Nanobody recognition of a pentapeptide repeat-containing protein

The site on the pentapeptide repeat-containing protein of Limosilactobacillus oris posed a problem of mixed chemistry. Aromatic and aliphatic side chains lay among amides and charges, so a binder had to cover nonpolar surface while leaving polar groups either solvated or paired. Everything concluded here about structure and binding came from computational prediction rather than measurement.

The target sequence was: MVKTYEDQEFNQVTQGATELSDLKFVDCQFNNCRFEDLTLTNVQLQECSFRHCTIANVTTTFSAGRNLQFEQCNLIGISWGELVIDKYSLVIDRLTNSLLKYNNFIGMELPNFSFTTNEILNSNFEDCNLQKAQFNGCELADTQFISDDLRRADFTADIKIK

The starting binder, a 124-residue nanobody, was: QVQLVESGGGSVQAGGSLRLSCAASGSTYSLLAMAWFRQAPGKGREGVAVIGKRKFYEDAVKGRFTISQDNAKNTLYLQMNSLKPEDTAMYYCAAMYLNDDDDDDDDYDWENYWGQGTQVTVSS

The two are predicted to dock like this:
Amino acid sequence: MVKTYEDQEFNQVTQGATELSDLKFVDCQFNNCRFEDLTLTNVQLQECSFRHCTIANVTTTFSAGRNLQFEQCNLIGISWGELVIDKYSLVIDRLTNSLLKYNNFIGMELPNFSFTTNEILNSNFEDCNLQKAQFNGCELADTQFISDDLRRADFTADIKIK
Amino acid sequence: QVQLVESGGGSVQAGGSLRLSCAASGSTYSLLAMAWFRQAPGKGREGVAVIGKRKFYEDAVKGRFTISQDNAKNTLYLQMNSLKPEDTAMYYCAAMYLNDDDDDDDDYDWENYWGQGTQVTVSS
């Protein structure tokens, strides 16, 4: 039995070191939440936003996500490809002002996607469509791009002299 | 209407093996993933193994259970080796389908279906 949350706000929720299953979130907002060391099974996320959240070491299986937005988040050890379950899924709609560390983007469609306001450290993009993706002004230390389509991607690091 | 029918449950001594099967029928939608869940008496239902783009196993069954699929027949299997008393539970098959009835590819939903379950009992 799936428990569904629709149009809900979750503020200052801390959840960790456990397994959660059979959850569906539609049009939900997560503000100032901490989700760490979670295994999520049969979890669906649709049209959800995360602001000022820490999400670390979360494994998702039998799960799916689409049109997710992240702002001012700490995203650590996330494998985004786990949420790509069908050919129509656009998992991430927007990612801004966030720290990503040890993230894996494998097999994702991200044409024209803007990463410009983020720090993406020690992370991996593999087999992605990144045509026209914008990484300008993005911190990319120790981040690898393997077998990606990077045609017309923008990696201009400093538009402005510091 | 989608139907999922489990079979292969039963009683076995600790250290034994069982193979569960789940036959899926009745959908014209694209099958996205299948899974085994289990529920022990007095506990919530928990995920055991999933097969989709890749396979996943919960920590308690890694190395002992193997999920596999025969897509031509829409049959899901769970090979359960080195069974322990804590594996005693009702095992449920689950499937996720893409409902894309609208001609617009951006208007879709994910539908989950569940079987009736098959009992696995592991005695000392």

Residues were numbered sequentially along each chain, not by an antibody scheme. Each design was made by editing the best binder so far, termed the incumbent.

(1) The variant with Leu98 to Tyr and Asn112 to His was predicted to bind far more weakly than the starting nanobody. In CDR3, Leu98 had rested against target Tyr88, and Asn112 had hydrogen-bonded to target Asn42. No reliable pose emerged, so neither edit could be singled out.

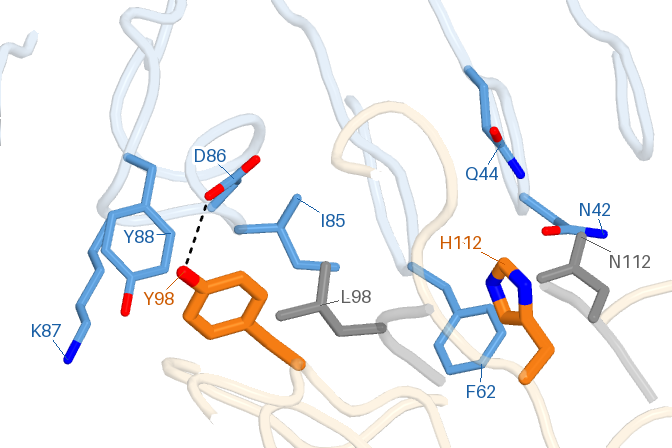
Leu98 to Tyr and Asn112 to His near target Tyr88 and Asn42, with old side chains gray, new ones orange and target residues blue. Each close-up shows one of several predicted models, with close polar atoms joined by dashes; the description keeps to bonds found in a majority of the models.

(2) Ser30 to Glu with Phe56 to Tyr gave a predicted improvement and became the incumbent. In CDR1, Ser30 had lacked a steady partner, whereas the longer glutamate hydrogen-bonded to target Tyr88. In CDR2, the ring at 56 left target Thr61 and grazed target Glu82. The new bond may have helped, although the edits were not separated.

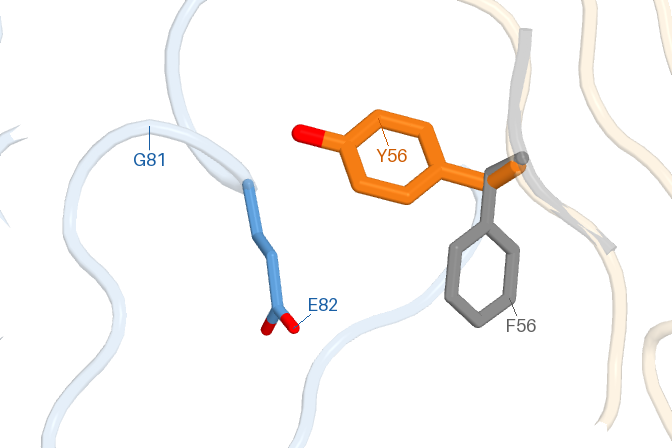
Phe56 to Tyr near target Gly81 and Glu82, with the old binder laid onto the new pose.

(3) With Arg54 to Lys and Trp110 to Tyr in place, modelled binding was far weaker than the incumbent's. In CDR3, tyrosine kept the hydrogen bond to target Asp86 but lost tryptophan's packing against target Gly65 and Arg66, suggesting that one ring covered too little surface. CDR2 residue 54 exchanged a marginal contact with target Ile106 for packing against target Gly107.

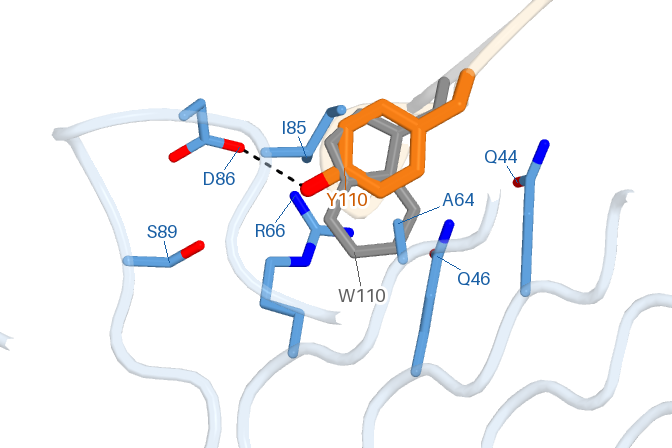
Trp110 to Tyr among target Gln44, Gln46, Arg66 and Asp86.

(4) When Leu32 to Arg and Asp109 to Gln were modelled, the complex was greatly destabilized. Leu32 of CDR1 had lain against target Ile85 and Asp86, while Asp109 of CDR3 had formed a salt bridge with target Lys24 and a hydrogen bond with target Gln46. The variant could not be placed with confidence, leaving the cause unresolved.

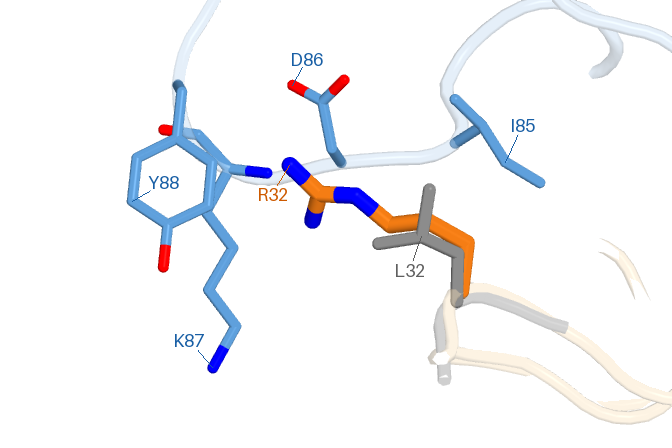
Leu32 to Arg near target Ile85 and Asp86, with the variant laid onto the earlier pose.

(5) Lys53 to Thr with Ala94 to Asp was predicted to impair binding severely. Lys53 of CDR2 had only brushed target Val84 and Gly107, whereas Ala94, at the base of CDR3, had abutted target Phe62. Burying a carboxylate beside that ring would plausibly be costly, but no dependable pose was available to support this.

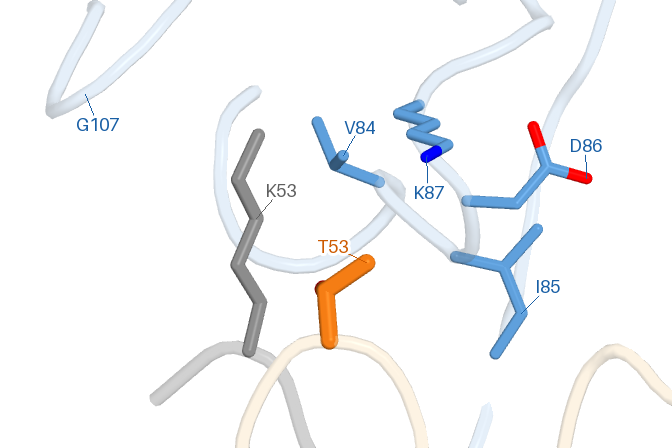
Lys53 to Thr near target Val84 and Gly107.

(6) The variant with Tyr56 to Arg and Trp110 to Phe was expected to bind far more weakly, and its pose was uncertain. Tyr56 had made little contact, but Trp110 had spanned target Gln44, Gln46, Ala64, Gly65, Arg66 and Ile85. Phenylalanine, smaller and lacking a side-chain donor for target Asp86, was perhaps the costlier edit.

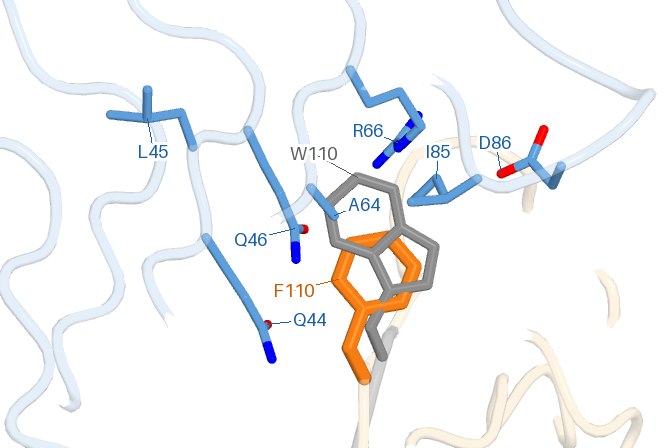
Trp110 to Phe among target Gln44, Ala64, Ile85 and Asp86.

(7) Val50 to Ile with Asp109 to Phe marked a large predicted regression. Val50 of CDR2 had leaned on target Phe62, and Asp109 had paired with target Lys24. Phenylalanine could not preserve that polar pairing, though without a trustworthy pose the loss could not be apportioned.

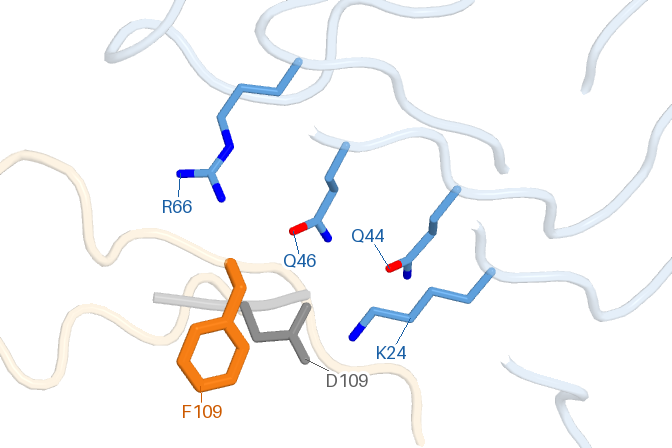
Asp109 to Phe near target Lys24 and Gln46.

(8) With Gly52 to Asn and Glu58 to Ala in CDR2, computed binding was far stronger, and both edits were carried forward. Asn52 lightly touched target Glu82 and Val84, where glycine had made no steady contact. Binder Leu32 and Ala33 settled against target Val84, while binder Leu32 and Met96 left target Ile85. Residue 58 had no steady partner before or after; removing its charge may have eased repulsion from an acidic target, but the contacts did not explain so large a gain.

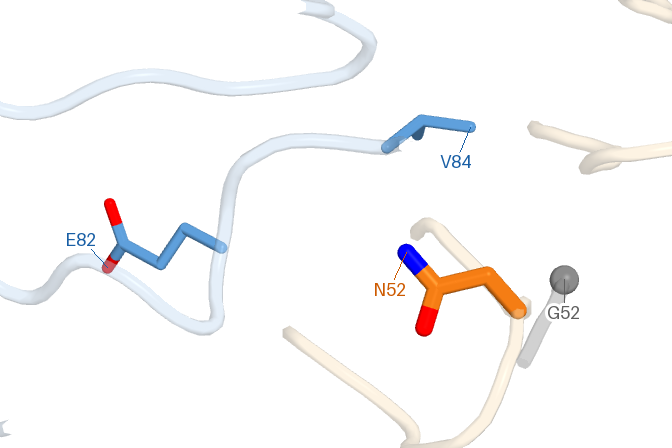
Gly52 to Asn beside target Glu82 and Val84.

(9) When Ala33 to Phe and Tyr108 to Trp were modelled, the complex was destabilized. CDR1 residue 33 stayed against target Val84. In CDR3, Tyr108 had engaged target Arg66 and Ser89, whereas tryptophan spread across much of the patch that binder Trp110 occupied in the incumbent. The pose shifted and binder Ala35 and Ala94 left target Phe62, suggesting that the added bulk disturbed the fit.

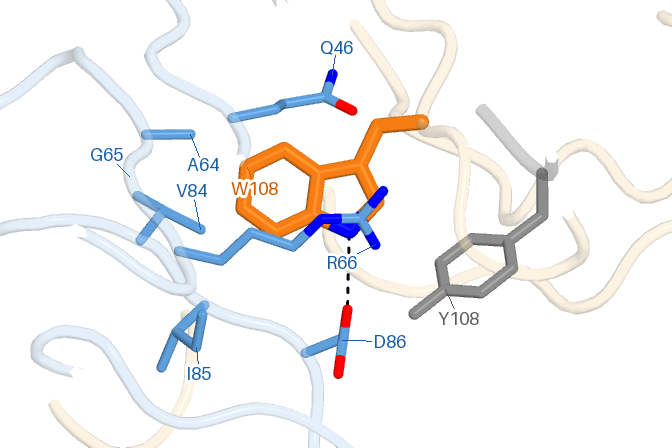
Tyr108 to Trp near target Gln46, Arg66 and Asp86, with the old binder laid onto the new pose.

(10) Met96 to Arg with Asn112 to Ser sharply impaired predicted binding. Met96 of CDR3 had nestled against target Phe62, Ala64 and Val84, but arginine only skimmed that region, and Ser112 lost the bond to target Asn42. The binder moved, possibly because a charged group suited this nonpolar patch poorly.

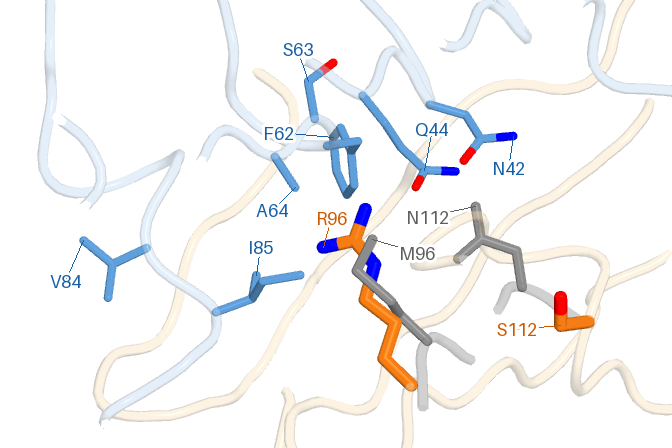
Met96 to Arg and Asn112 to Ser near target Asn42, Phe62, Ala64 and Val84.

(11) The variant with Ala95 to Gly and Tyr108 to Pro was predicted to bind more weakly. CDR3 residue 95 remained at the fringe of target Phe62. Proline retained the backbone hydrogen bond to target Arg66 but gave up tyrosine's packing there and its bond to target Ser89. Binder Asp109 also lost its bond to target Gln46, perhaps reflecting altered loop geometry.

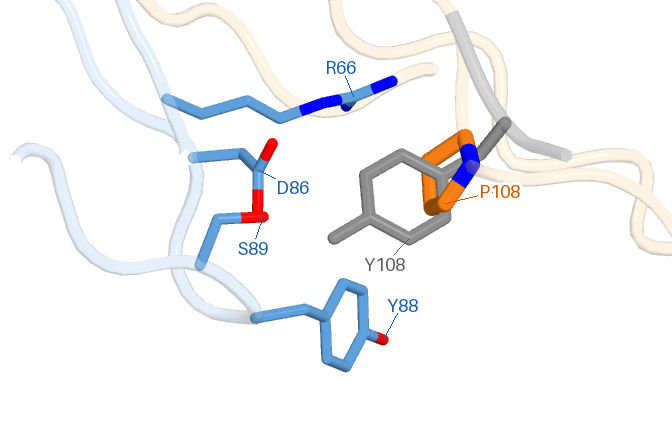
Tyr108 to Pro near target Arg66 and Ser89.

(12) Leu32 to Gly with Asn112 to Tyr produced a steep computed regression. Glycine had no side chain to replace leucine against target Val84 and Asp86, and Tyr112 merely grazed target Asn42 and Gln44. The pose shifted, and new polar contacts, including a salt bridge from binder Lys53 to target Glu109, apparently failed to offset the lost packing.

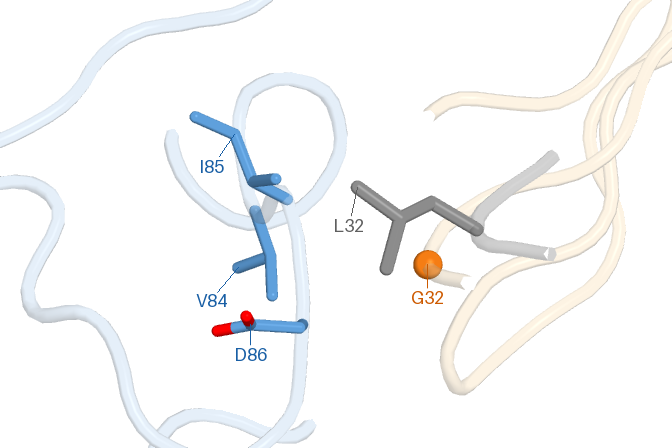
Leu32 to Gly beside target Val84, Ile85 and Asp86.

(13) With Tyr108 to Arg and Asp109 to Asn, predicted binding was about the same, and the incumbent stood. Arg108 kept the backbone bond to target Arg66, despite their like charges, and lay against target Tyr88. Asn109 replaced the salt bridge to target Lys24 with a hydrogen bond, suggesting that a negative charge was not essential there.

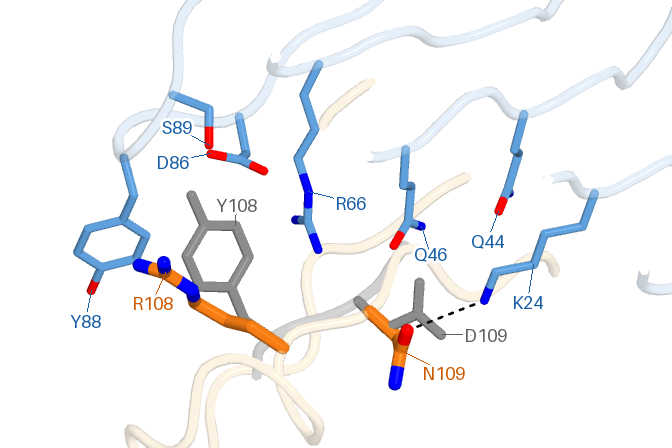
Tyr108 to Arg and Asp109 to Asn near target Lys24, Arg66 and Tyr88.

(14) When Ala94 to Tyr and Tyr108 to Glu were modelled, the stability of the complex was essentially unaffected, and neither edit was kept. Residue 94 traded contact with target Phe62 for a hydrogen bond to target Asn42. Glu108 met target Tyr88 and preserved the backbone bond to target Arg66, so this position appeared to tolerate either charge.

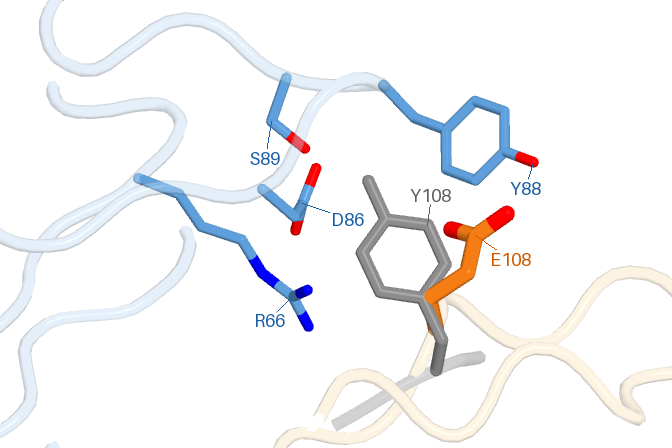
Tyr108 to Glu near target Arg66 and Tyr88.

(15) Glu30 to His with Asp109 to Glu was predicted to impair binding. His30 lost glutamate's faint contact with target Lys87. Binder Glu109 kept the salt bridge to target Lys24 but not the bond to target Gln46. Either the lost charge at 30 or the extra length at 109 could have been responsible.

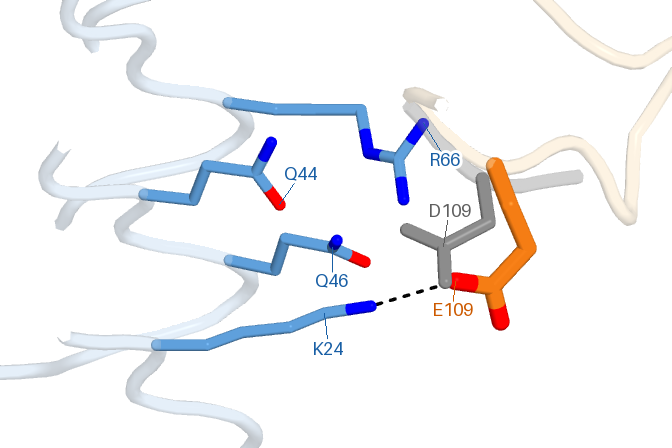
Asp109 to Glu near target Lys24 and Gln46.

(16) The variant with Trp110 to Pro and Asn112 to Phe was expected to bind far more weakly. Of tryptophan's partners, proline retained only target Gln44. Phe112 exchanged a hydrogen bond for packing against target Asn42, Gln44 and Phe62, which seemingly could not make up for the missing indole.

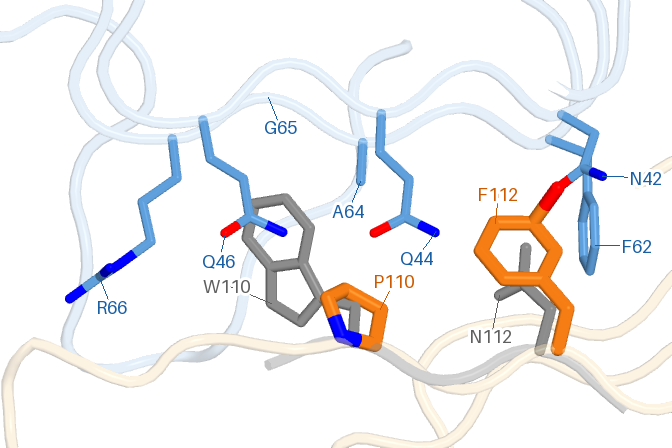
Trp110 to Pro and Asn112 to Phe near target Asn42, Gln44, Phe62 and Arg66.

(17) Val50 to Ile with Asn112 to Thr yielded a predicted improvement and became the incumbent. Ile50 stayed against target Phe62, perhaps filling the space better, while Thr112 gave up the bond to target Asn42 and only brushed target Gln44. Elsewhere, binder Asn52 gained a hydrogen bond to the backbone of target Glu82. Because design 7 also carried Ile50, its loss more likely arose from Phe109, although the backgrounds differed.

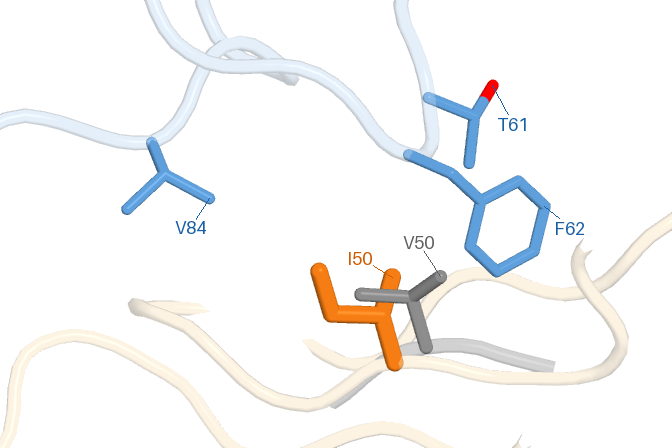
Val50 to Ile beside target Thr61, Phe62 and Val84.

Design 17 was the best overall, with a confidently modelled interface and far better predicted binding than the start. It carried Ser30 to Glu, Val50 to Ile, Gly52 to Asn, Phe56 to Tyr, Glu58 to Ala and Asn112 to Thr.

Its sequence was: QVQLVESGGGSVQAGGSLRLSCAASGSTYELLAMAWFRQAPGKGREGVAIINKRKYYADAVKGRFTISQDNAKNTLYLQMNSLKPEDTAMYYCAAMYLNDDDDDDDDYDWETYWGQGTQVTVSS

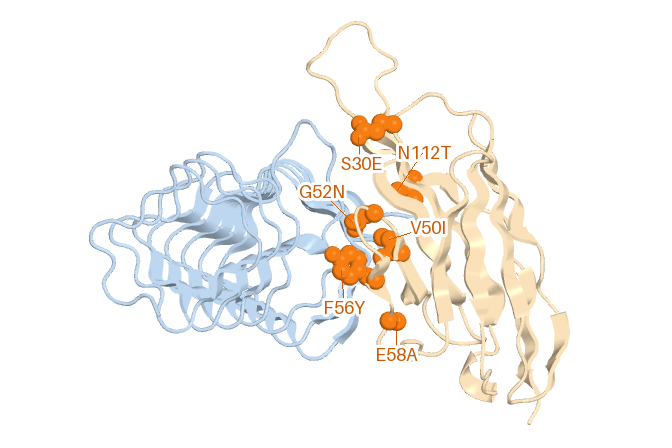
The final complex, with the target pale blue, the binder pale orange and side chains that differ from the start as orange spheres.

Although paired edits left individual contributions uncertain, the predictions favored tryptophan at binder position 110, covering the target strands and bonding to target Asp86. They also favored nonpolar binder side chains: Phe37, Ile50 and Ala58 around target Phe62, Met96 against target Ala64, and Leu32 and Ala33 along the target loop from Val84 to Asp86. Polar support came from binder Asn52 and Tyr56 near target Glu82, binder Arg54 paired with target Asp127, and binder Glu30 beside target Lys87. Binder position 108 accepted tyrosine, arginine or glutamate, and 109 fared best with a short polar side chain. The predictions disfavored designs that shrank binder residue 110, replaced Leu32, introduced charge at 94 or 96, or placed an aromatic ring at 112.